The target, a B3 domain-containing protein of the At2g33720 family from Phaseoleae: MTTMNPQNVQENLETTEQEDDSDPETLESQAGPWKIKKKLQIFDLNKRLLVLKRQAERFVLPVLEASDDEIEKGYEVDIWDVDTKTTHSLIFQKRSKSYVFTGNWNEDFCKRRDLKLYDTVGLYWDPSNKCFDFSVLEVRKDRV

The starting minibinder, 65 residues forming three helices: SERRRLLRLYRYYRRKLRRRLAGGAGDEDADYEEIEAEEIEEARNSSNDELRDVLRLLRRLIRAA

Predicted structure:
């Protein structure tokens, strides 16, 4: 019980002794910082990734220092793929009633990562690096 | 019109593929209806060439599923 000396609680490394019996698998990677999660649809396997309007307005527009005109014309954003540790660039654009990431989406993500229908990808803004981080959060069991 | 035909085929094949792949049941996403509504609206804003490209992919995936 010597480690139970309630001294400088900073030595209270009982918090260190985590059986790391992590909580029931809550899919922490999916519950982490990923503010935008998208289960890929067929058009997302082509030229652009469609982001729900609600998600774009909450998690993309507020972090970009871009005017409405710049977003309508297409605004270049940096993307950090946390899985492969590579940097890429996409264009974030508002179309008539939707928001998309376009540009090199097909080559740099769909083909490079071999993305398939109904895989789930995640994005979130990293203010320190001024980029969106990207990850493939879930791969469907019955991929086609 | 050609565009209306392409959009009708897109919705038909999209639904057909989802049914074929969702045969396991229980894979519904909580955001599914919101996703579907925005995807269909975006398809309405796509060019005919883009629709044809996606239709080719849909047919290929349906055959593979």
């Amino acid at each position: 019980m010597t480690t139970m000396n309630p001294q400088n609680v900073q030595e209270n490394l009982e918090t260190t002794e985590q059986e790391d019996d992590s909580d029931p698998e809550t899919l922490e990677s999916q519950a982490g910082p990923w503010k935008i999660k998208k289960k890929l649809q067929i058009f997302d396997l082509n030229k652009r990734l469609l982001v729900l309007k609600r998600q774009a307005e909450r998690f993309v527009l507020p972090v970009l220092e871009a005017s409405d005109d710049e977003i309508e014309k297409g605004y270049e954003v940096d993307i950090w793929d946390v899985d492969t540790k590579t940097t890429h660039s996409l264009i974030f654009q508002k179309r008539s009633k939707s928001y998309v990431f376009t540009g090199n989406w097909n080559e740099d993500f769909c083909k490079r990562r071999d993305l398939k229908l109904y895989d789930t990808v995640g994005l979130y803004w990293d203010p320190s690096n001024k980029c969106f981080d990207f990850s493939v959060l879930e791969v469907r069991k019955d991929r086609v | 019109s050609e565009r209306r035909r392409l959009l009708r085929l897109y919705r038909y094949y999209r639904r057909k593929l989802r049914r074929r792949l969702a045969g396991g049941a229980g894979d519904e996403d909580a955001d599914y209806e919101e996703i579907e509504a925005e995807e269909i609206e975006e398809a309405r804003n796509s060019s005919n060439d883009e629709l044809r490209d996606v239709l080719r992919l849909l047919r290929r995936l349906i055959r593979a599923a």

The site on the target centred on the hydrophobic pair I42 and F43, next to Q41. It also took in L50 and L52, a patch at L117 and Y118, and basic residues including K47, R48, R54 and R95. All structures and outcomes here were computed by structure prediction, not measured.

## Variant 1

L51→Y, L57→V and L58→I altered binder helix 3, where L51 lay against target F43 and the other two against target I42. With these substitutions, the target was predicted to find the binder an essentially unchanged partner, and the starting design remained the running best.

Y51 and I58 kept the old partners, while V57 moved to target L45. Helix 1 traded contacts as the binder shifted, so gains may have offset losses.

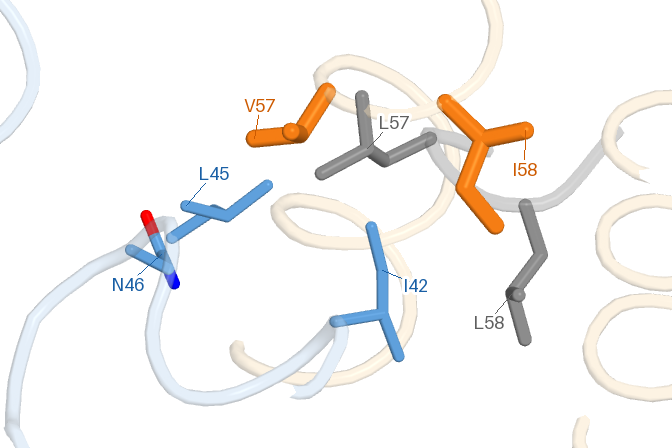
L57→V and L58→I near target I42, L45 and N46, with old side chains gray, new ones orange and target residues blue. Each close-up shows one of several predicted models, with close polar atoms joined by dashes; the discussion ignores those that don't recur across predictions.

## Variant 2

D27→Y changed a loop residue with no stable contact, and E38→K a helix 2 residue that touched target L52 and hydrogen-bonded to the K53 backbone. The pair was predicted to be strongly unfavorable for binding.

The binder shifted, K38 turned to target L50 and the K97 backbone, and Y27 only grazed target K37. Added positive charge probably suited this basic surface poorly.

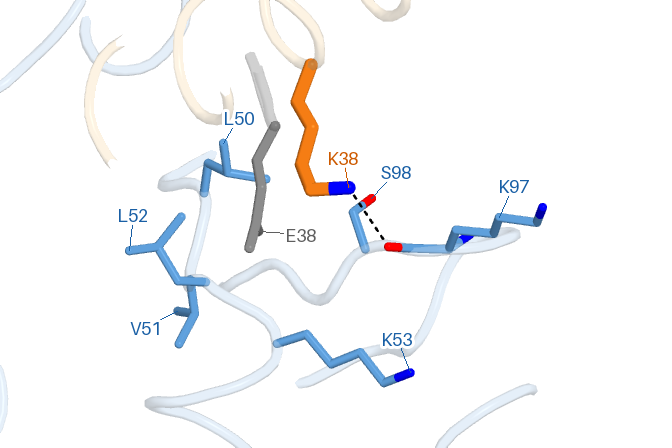
E38→K with target L50, L52, K53 and K97.

## Variant 3

Y10→D, E50→G and L61→S replaced residues that respectively rested on target F43, brushed it, and touched target V144. In the model, they seemed to hurt binding badly.

The binder could not be placed reliably. Losing two hydrophobic side chains and putting glycine in a helix may have weakened both interface and fold.

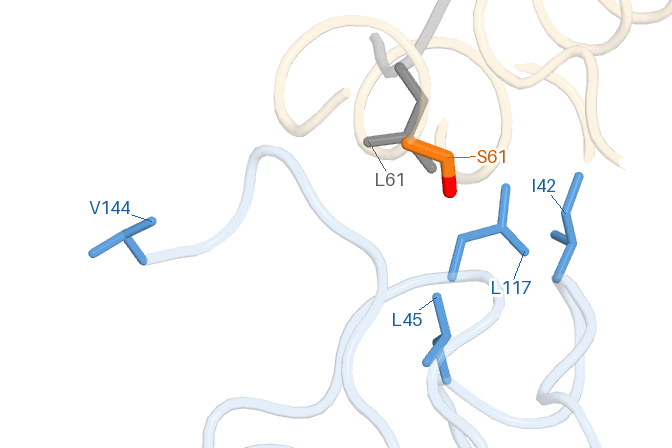
L61→S with target I42, L45, L117 and V144.

## Variant 4

R14→Y changed a helix 1 residue hydrogen-bonded to target Q41, and E38→Q and E39→Q neutralized two helix 2 acids. E38 had touched target L52 and K53, while E39 formed salt bridges with target K38 and R48 but sat near D44. The predicted affinity rose, making this the running best.

Y14 kept the bond to target Q41, and Q38 and Q39 hydrogen-bonded to the target backbone at V51 and F43, respectively. Binder E50 gained a salt bridge to target R48. Glutamine can donate hydrogen bonds and would escape repulsion from target D44, a plausible explanation, though no substitution was tested alone.

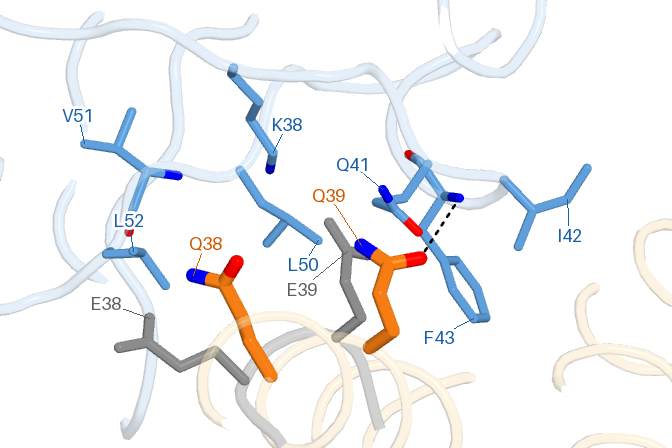
E38→Q and E39→Q with target Q41, F43, L50, V51 and L52.

## Variant 5

L17→Y enlarged a helix 1 residue touching target L117, and E42→D shortened a helix 2 acid paired with target R48 and R95. The target was predicted to find this binder a far looser partner.

No dependable arrangement emerged. Aspartate may have fallen short of the arginines, or tyrosine may have fitted poorly.

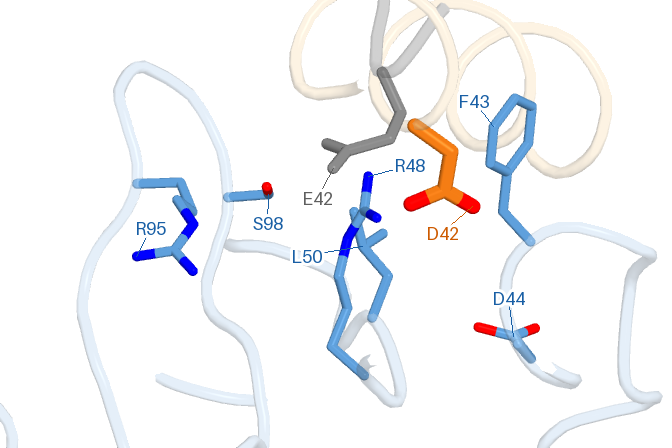
E42→D with target F43, R48, L50 and R95.

## Variant 6

R18→S changed a helix 1 residue that skimmed target Q41 and Y118, and D31→W a helix 2 residue against target L52. Together they were computed to be unfavorable for binding.

S18 still brushed target Y118, and W31 lay on target L52 and R54. These contacts did not clearly explain the decline.

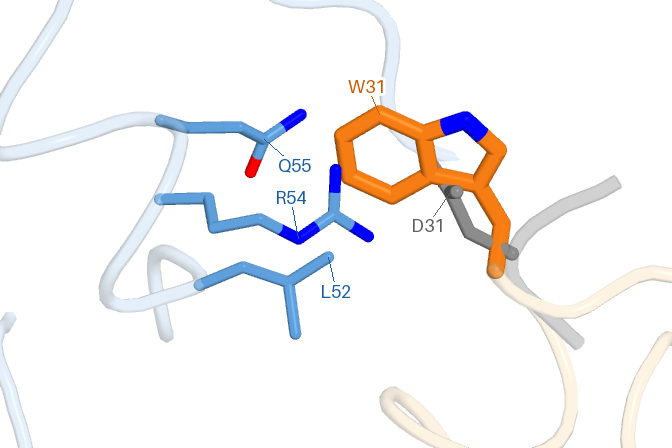
D31→W with target L52, R54 and Q55.

## Variant 7

Y14→R, S46→W and E50→Q were combined. Y14 had bonded to target Q41, loop residue S46 had touched target F43, and E50 in helix 3 had paired with target K47 and R48. The set seemed to hurt predicted binding severely.

R14 and W46 kept their partners, but Q50 disengaged, and the binder shifted and lost Q39's backbone bond. The missing charge or the bulky tryptophan could have been responsible.

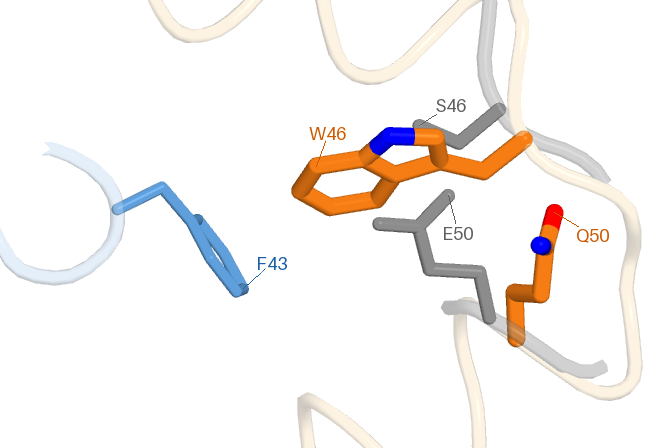
E50→Q and S46→W by target F43, with the old binder overlaid on the new pose.

## Variant 8

Y10→N and V54→L changed residues covering target I42 and F43 from helices 1 and 3, while A64→M changed one with no lasting contact. The modelled affinity fell.

L54 still touched both target residues and M64 grazed the target's C-terminal tail, but N10 lost contact. Removing the aromatic ring from the hydrophobic pair was a likely cost.

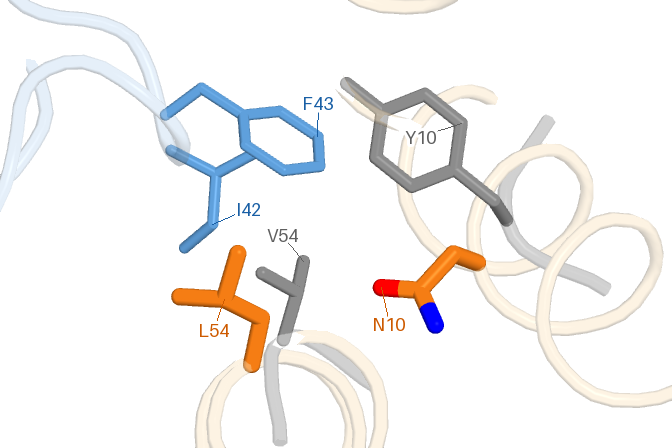
V54→L and Y10→N with target I42 and F43.

## Variant 9

L17→F, L51→A and L58→V replaced leucines that respectively met target L117, brushed F43 and rested on I42. By prediction, the target gained a much looser partner.

F17 and A51 made no stable contact, V58 scarcely reached target I42, and Y14 lost its hydrogen bond. The ring may have been the wrong shape, and the smaller residues may have left gaps.

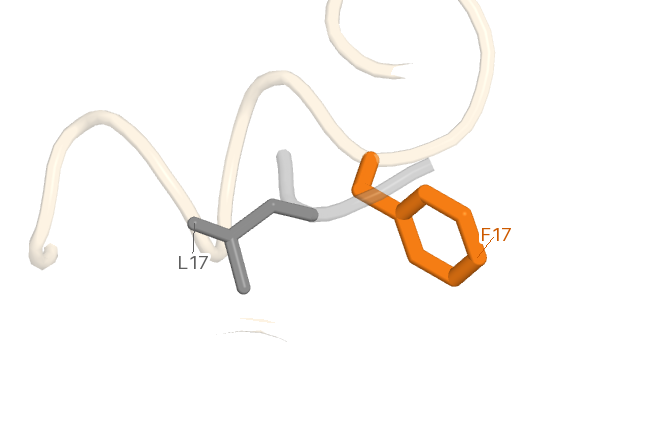
L17→F, with the old binder overlaid on the new pose and no target residue near enough to draw.

## Variant 10

E28→N changed a loop residue off the interface, and E50→F removed the acid paired with target K47 and R48. This was modelled as highly unfavorable for binding.

N28 stayed unengaged and F50 touched only target F43. The binder shifted, losing the hydrogen bonds of Y14 and Q38. Hydrophobic contact apparently could not replace the salt bridges.

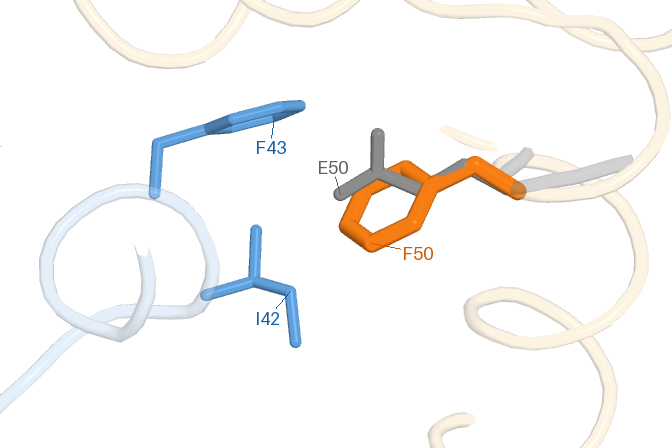
E50→F by target I42 and F43, with the old binder overlaid on the new pose.

## Variant 11

A22→R altered a loop residue grazing target Y118, and A43→S a helix 2 residue pressed against target F43. In the prediction, they seemed to damage binding greatly.

The binder's placement became uncertain, leaving no contacts to interpret. A hydroxyl may have suited target F43 poorly, or the basic site may have repelled the arginine.

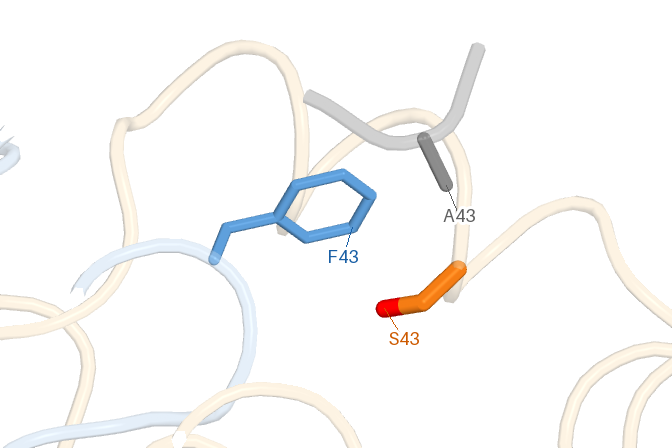
A43→S by target F43, with the variant overlaid on the earlier pose.

## Variant 12

E42→A removed the acid paired with target R48 and R95, while S46→K and V54→Y changed two neighbours of target F43. The computed affinity fell sharply.

No reliable complex was obtained. Lost salt bridges, added positive charge and crowding at the hydrophobic pair were all possible causes.

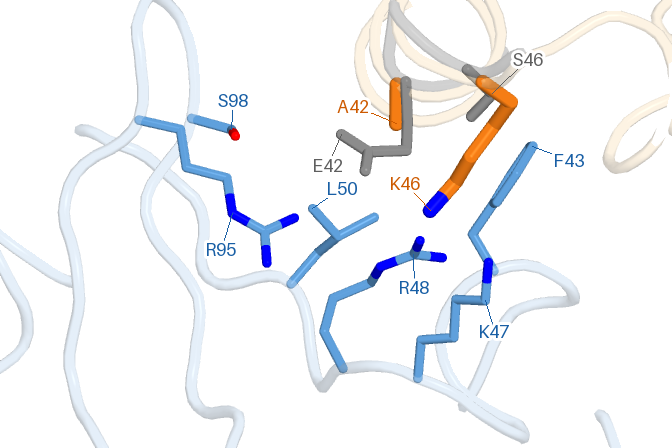
E42→A and S46→K by target F43, K47, R48 and R95, with the variant overlaid on the earlier pose.

## Variant 13

L21→R changed a helix 1 residue on target Y118 and R140, E34→D a helix 2 residue on target L52, and Q39→D the amide bonded to the target F43 backbone. The target was expected to find this a far looser partner.

In a shifted complex, R21 kept only target Y118, D34 lost contact and D39 kept only target Q41. The aspartates were probably too short, and R21 may have been repelled by target R140.

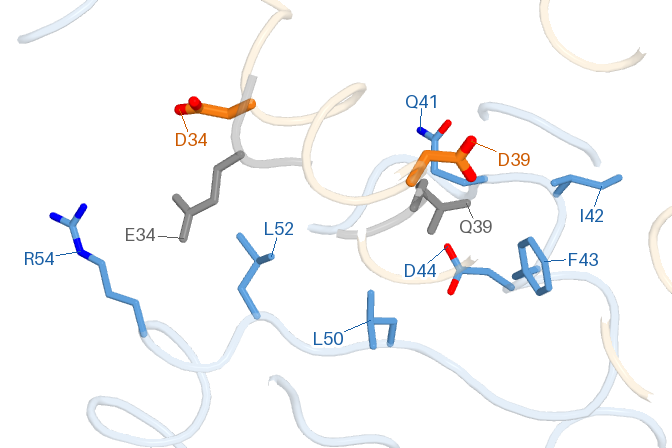
Q39→D and E34→D with target Q41, F43, D44, L52 and R54.

## Variant 14

L17→Y, D31→I and E42→M replaced residues that respectively touched target L117, touched L52, and paired with R48 and R95. The combination was very unfavorable for predicted binding.

Y17 reached target L117 and Y118, while I31 disengaged. M42 preserved the packing against target F43, R48 and L50 without the salt bridges, suggesting that charge mattered there.

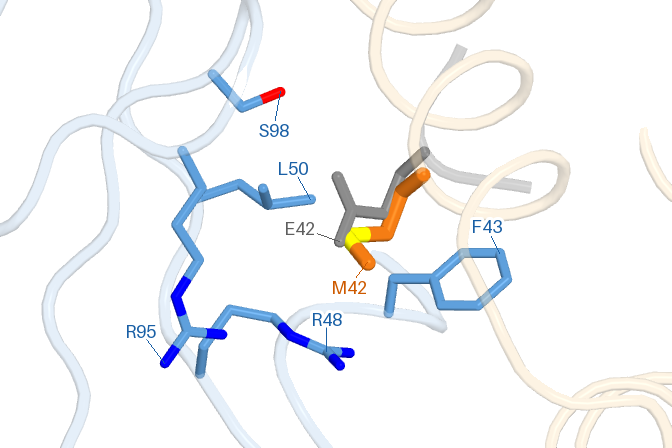
E42→M with target F43, R48, L50 and R95.

## Variant 15

K16→E in helix 1 and G24→V in the following loop changed residues without stable contacts, while S46→V changed one on target F43. They seemed to help binding in the model, and this became the running best.

V24 made a backbone hydrogen bond to target K39 and settled against Y118 and R140, plausibly extending the interface. V46 offered target F43 a compact nonpolar neighbour. E16 stayed off the target, though its charge may have complemented the site.

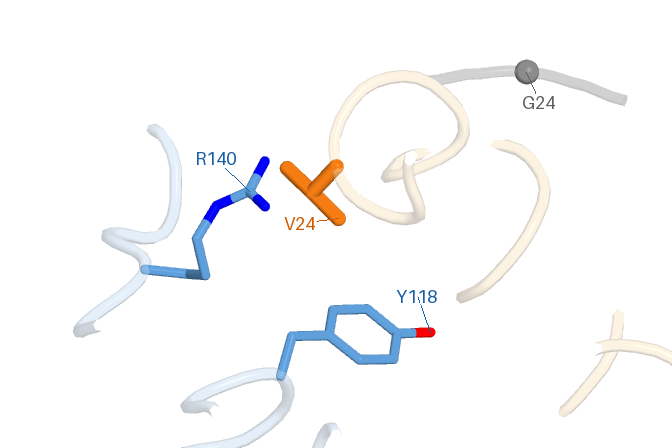
G24→V by target Y118 and R140, with the old binder overlaid on the new pose.

## Variant 16

R20→N changed an unengaged helix 1 residue, while E34→T and E50→D replaced glutamates paired with target R54 and R48, respectively. The predicted affinity dropped steeply.

Neither N20 nor T34 held a contact, and D50 paired with target K47 instead. Glutamate's reach to the two arginines was probably important.

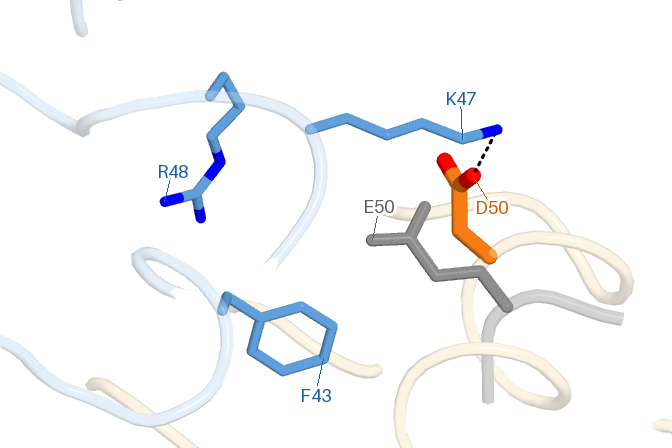
E50→D with target F43, K47 and R48.

## Variant 17

Y10→F and L21→M changed helix 1, where Y10 covered target I42 and F43 and L21 touched target Y118. The target was predicted to find this binder a tighter partner, and it became the running best.

F10 kept both contacts, suggesting that the hydroxyl was dispensable. The flexible M21 reached target R140 as well as Y118, and Q38 regained target L52. Either substitution could have supplied the benefit.

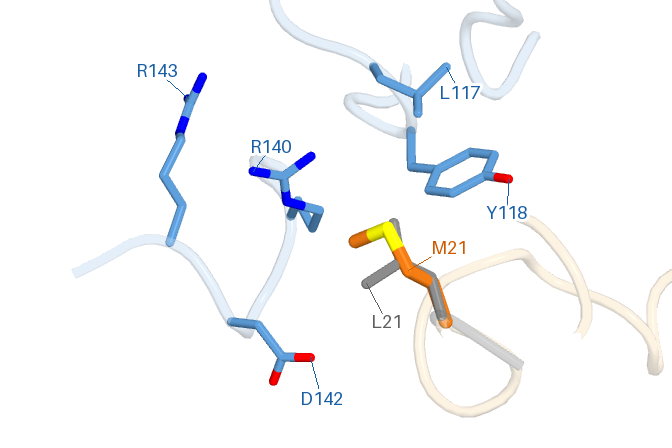
L21→M with target L117, Y118 and R140.

## The overall best

Variant 17 was the best design, with a confidently modelled interface and far better predicted binding than the start. It carried Y10→F, R14→Y, K16→E, L21→M, G24→V, E38→Q, E39→Q and S46→V.

Its sequence: SERRRLLRLFRYYYRELRRRMAGVAGDEDADYEEIEAQQIEEARNVSNDELRDVLRLLRRLIRAA

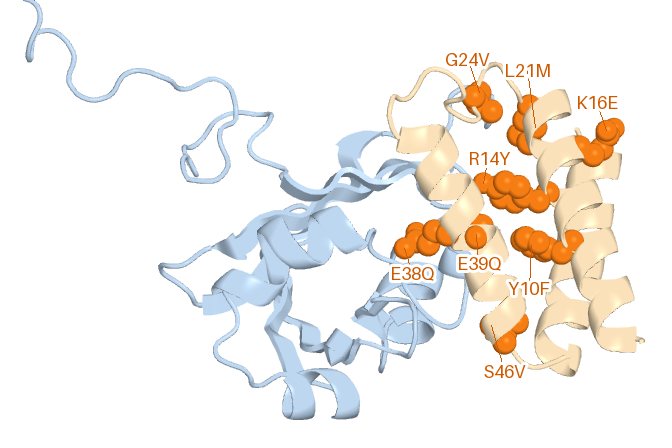
The final complex, with the target pale blue, the binder pale orange and side chains that differ from the start as orange spheres.

## What this target wanted

Substitutions always came in groups, so preferences at single positions remained inferences. The predictions favored a nonpolar cover for target I42 and F43: an aromatic ring at binder position 10, small side chains at 43 and 46, and aliphatic ones at 54, 57 and 58. Binder L17, M21 and V24 formed a second patch against target L117, Y118 and R140.

Around these, the predictions favored glutamines at binder positions 38 and 39 to bond with the target backbone, Y14 to bond with target Q41, and glutamates at 34, 42 and 50 to reach target R54 and R48. They disfavored designs that shortened or neutralized those glutamates, or that put an aromatic ring at binder position 17, a small polar residue at 10, or lysine at 38 or 46.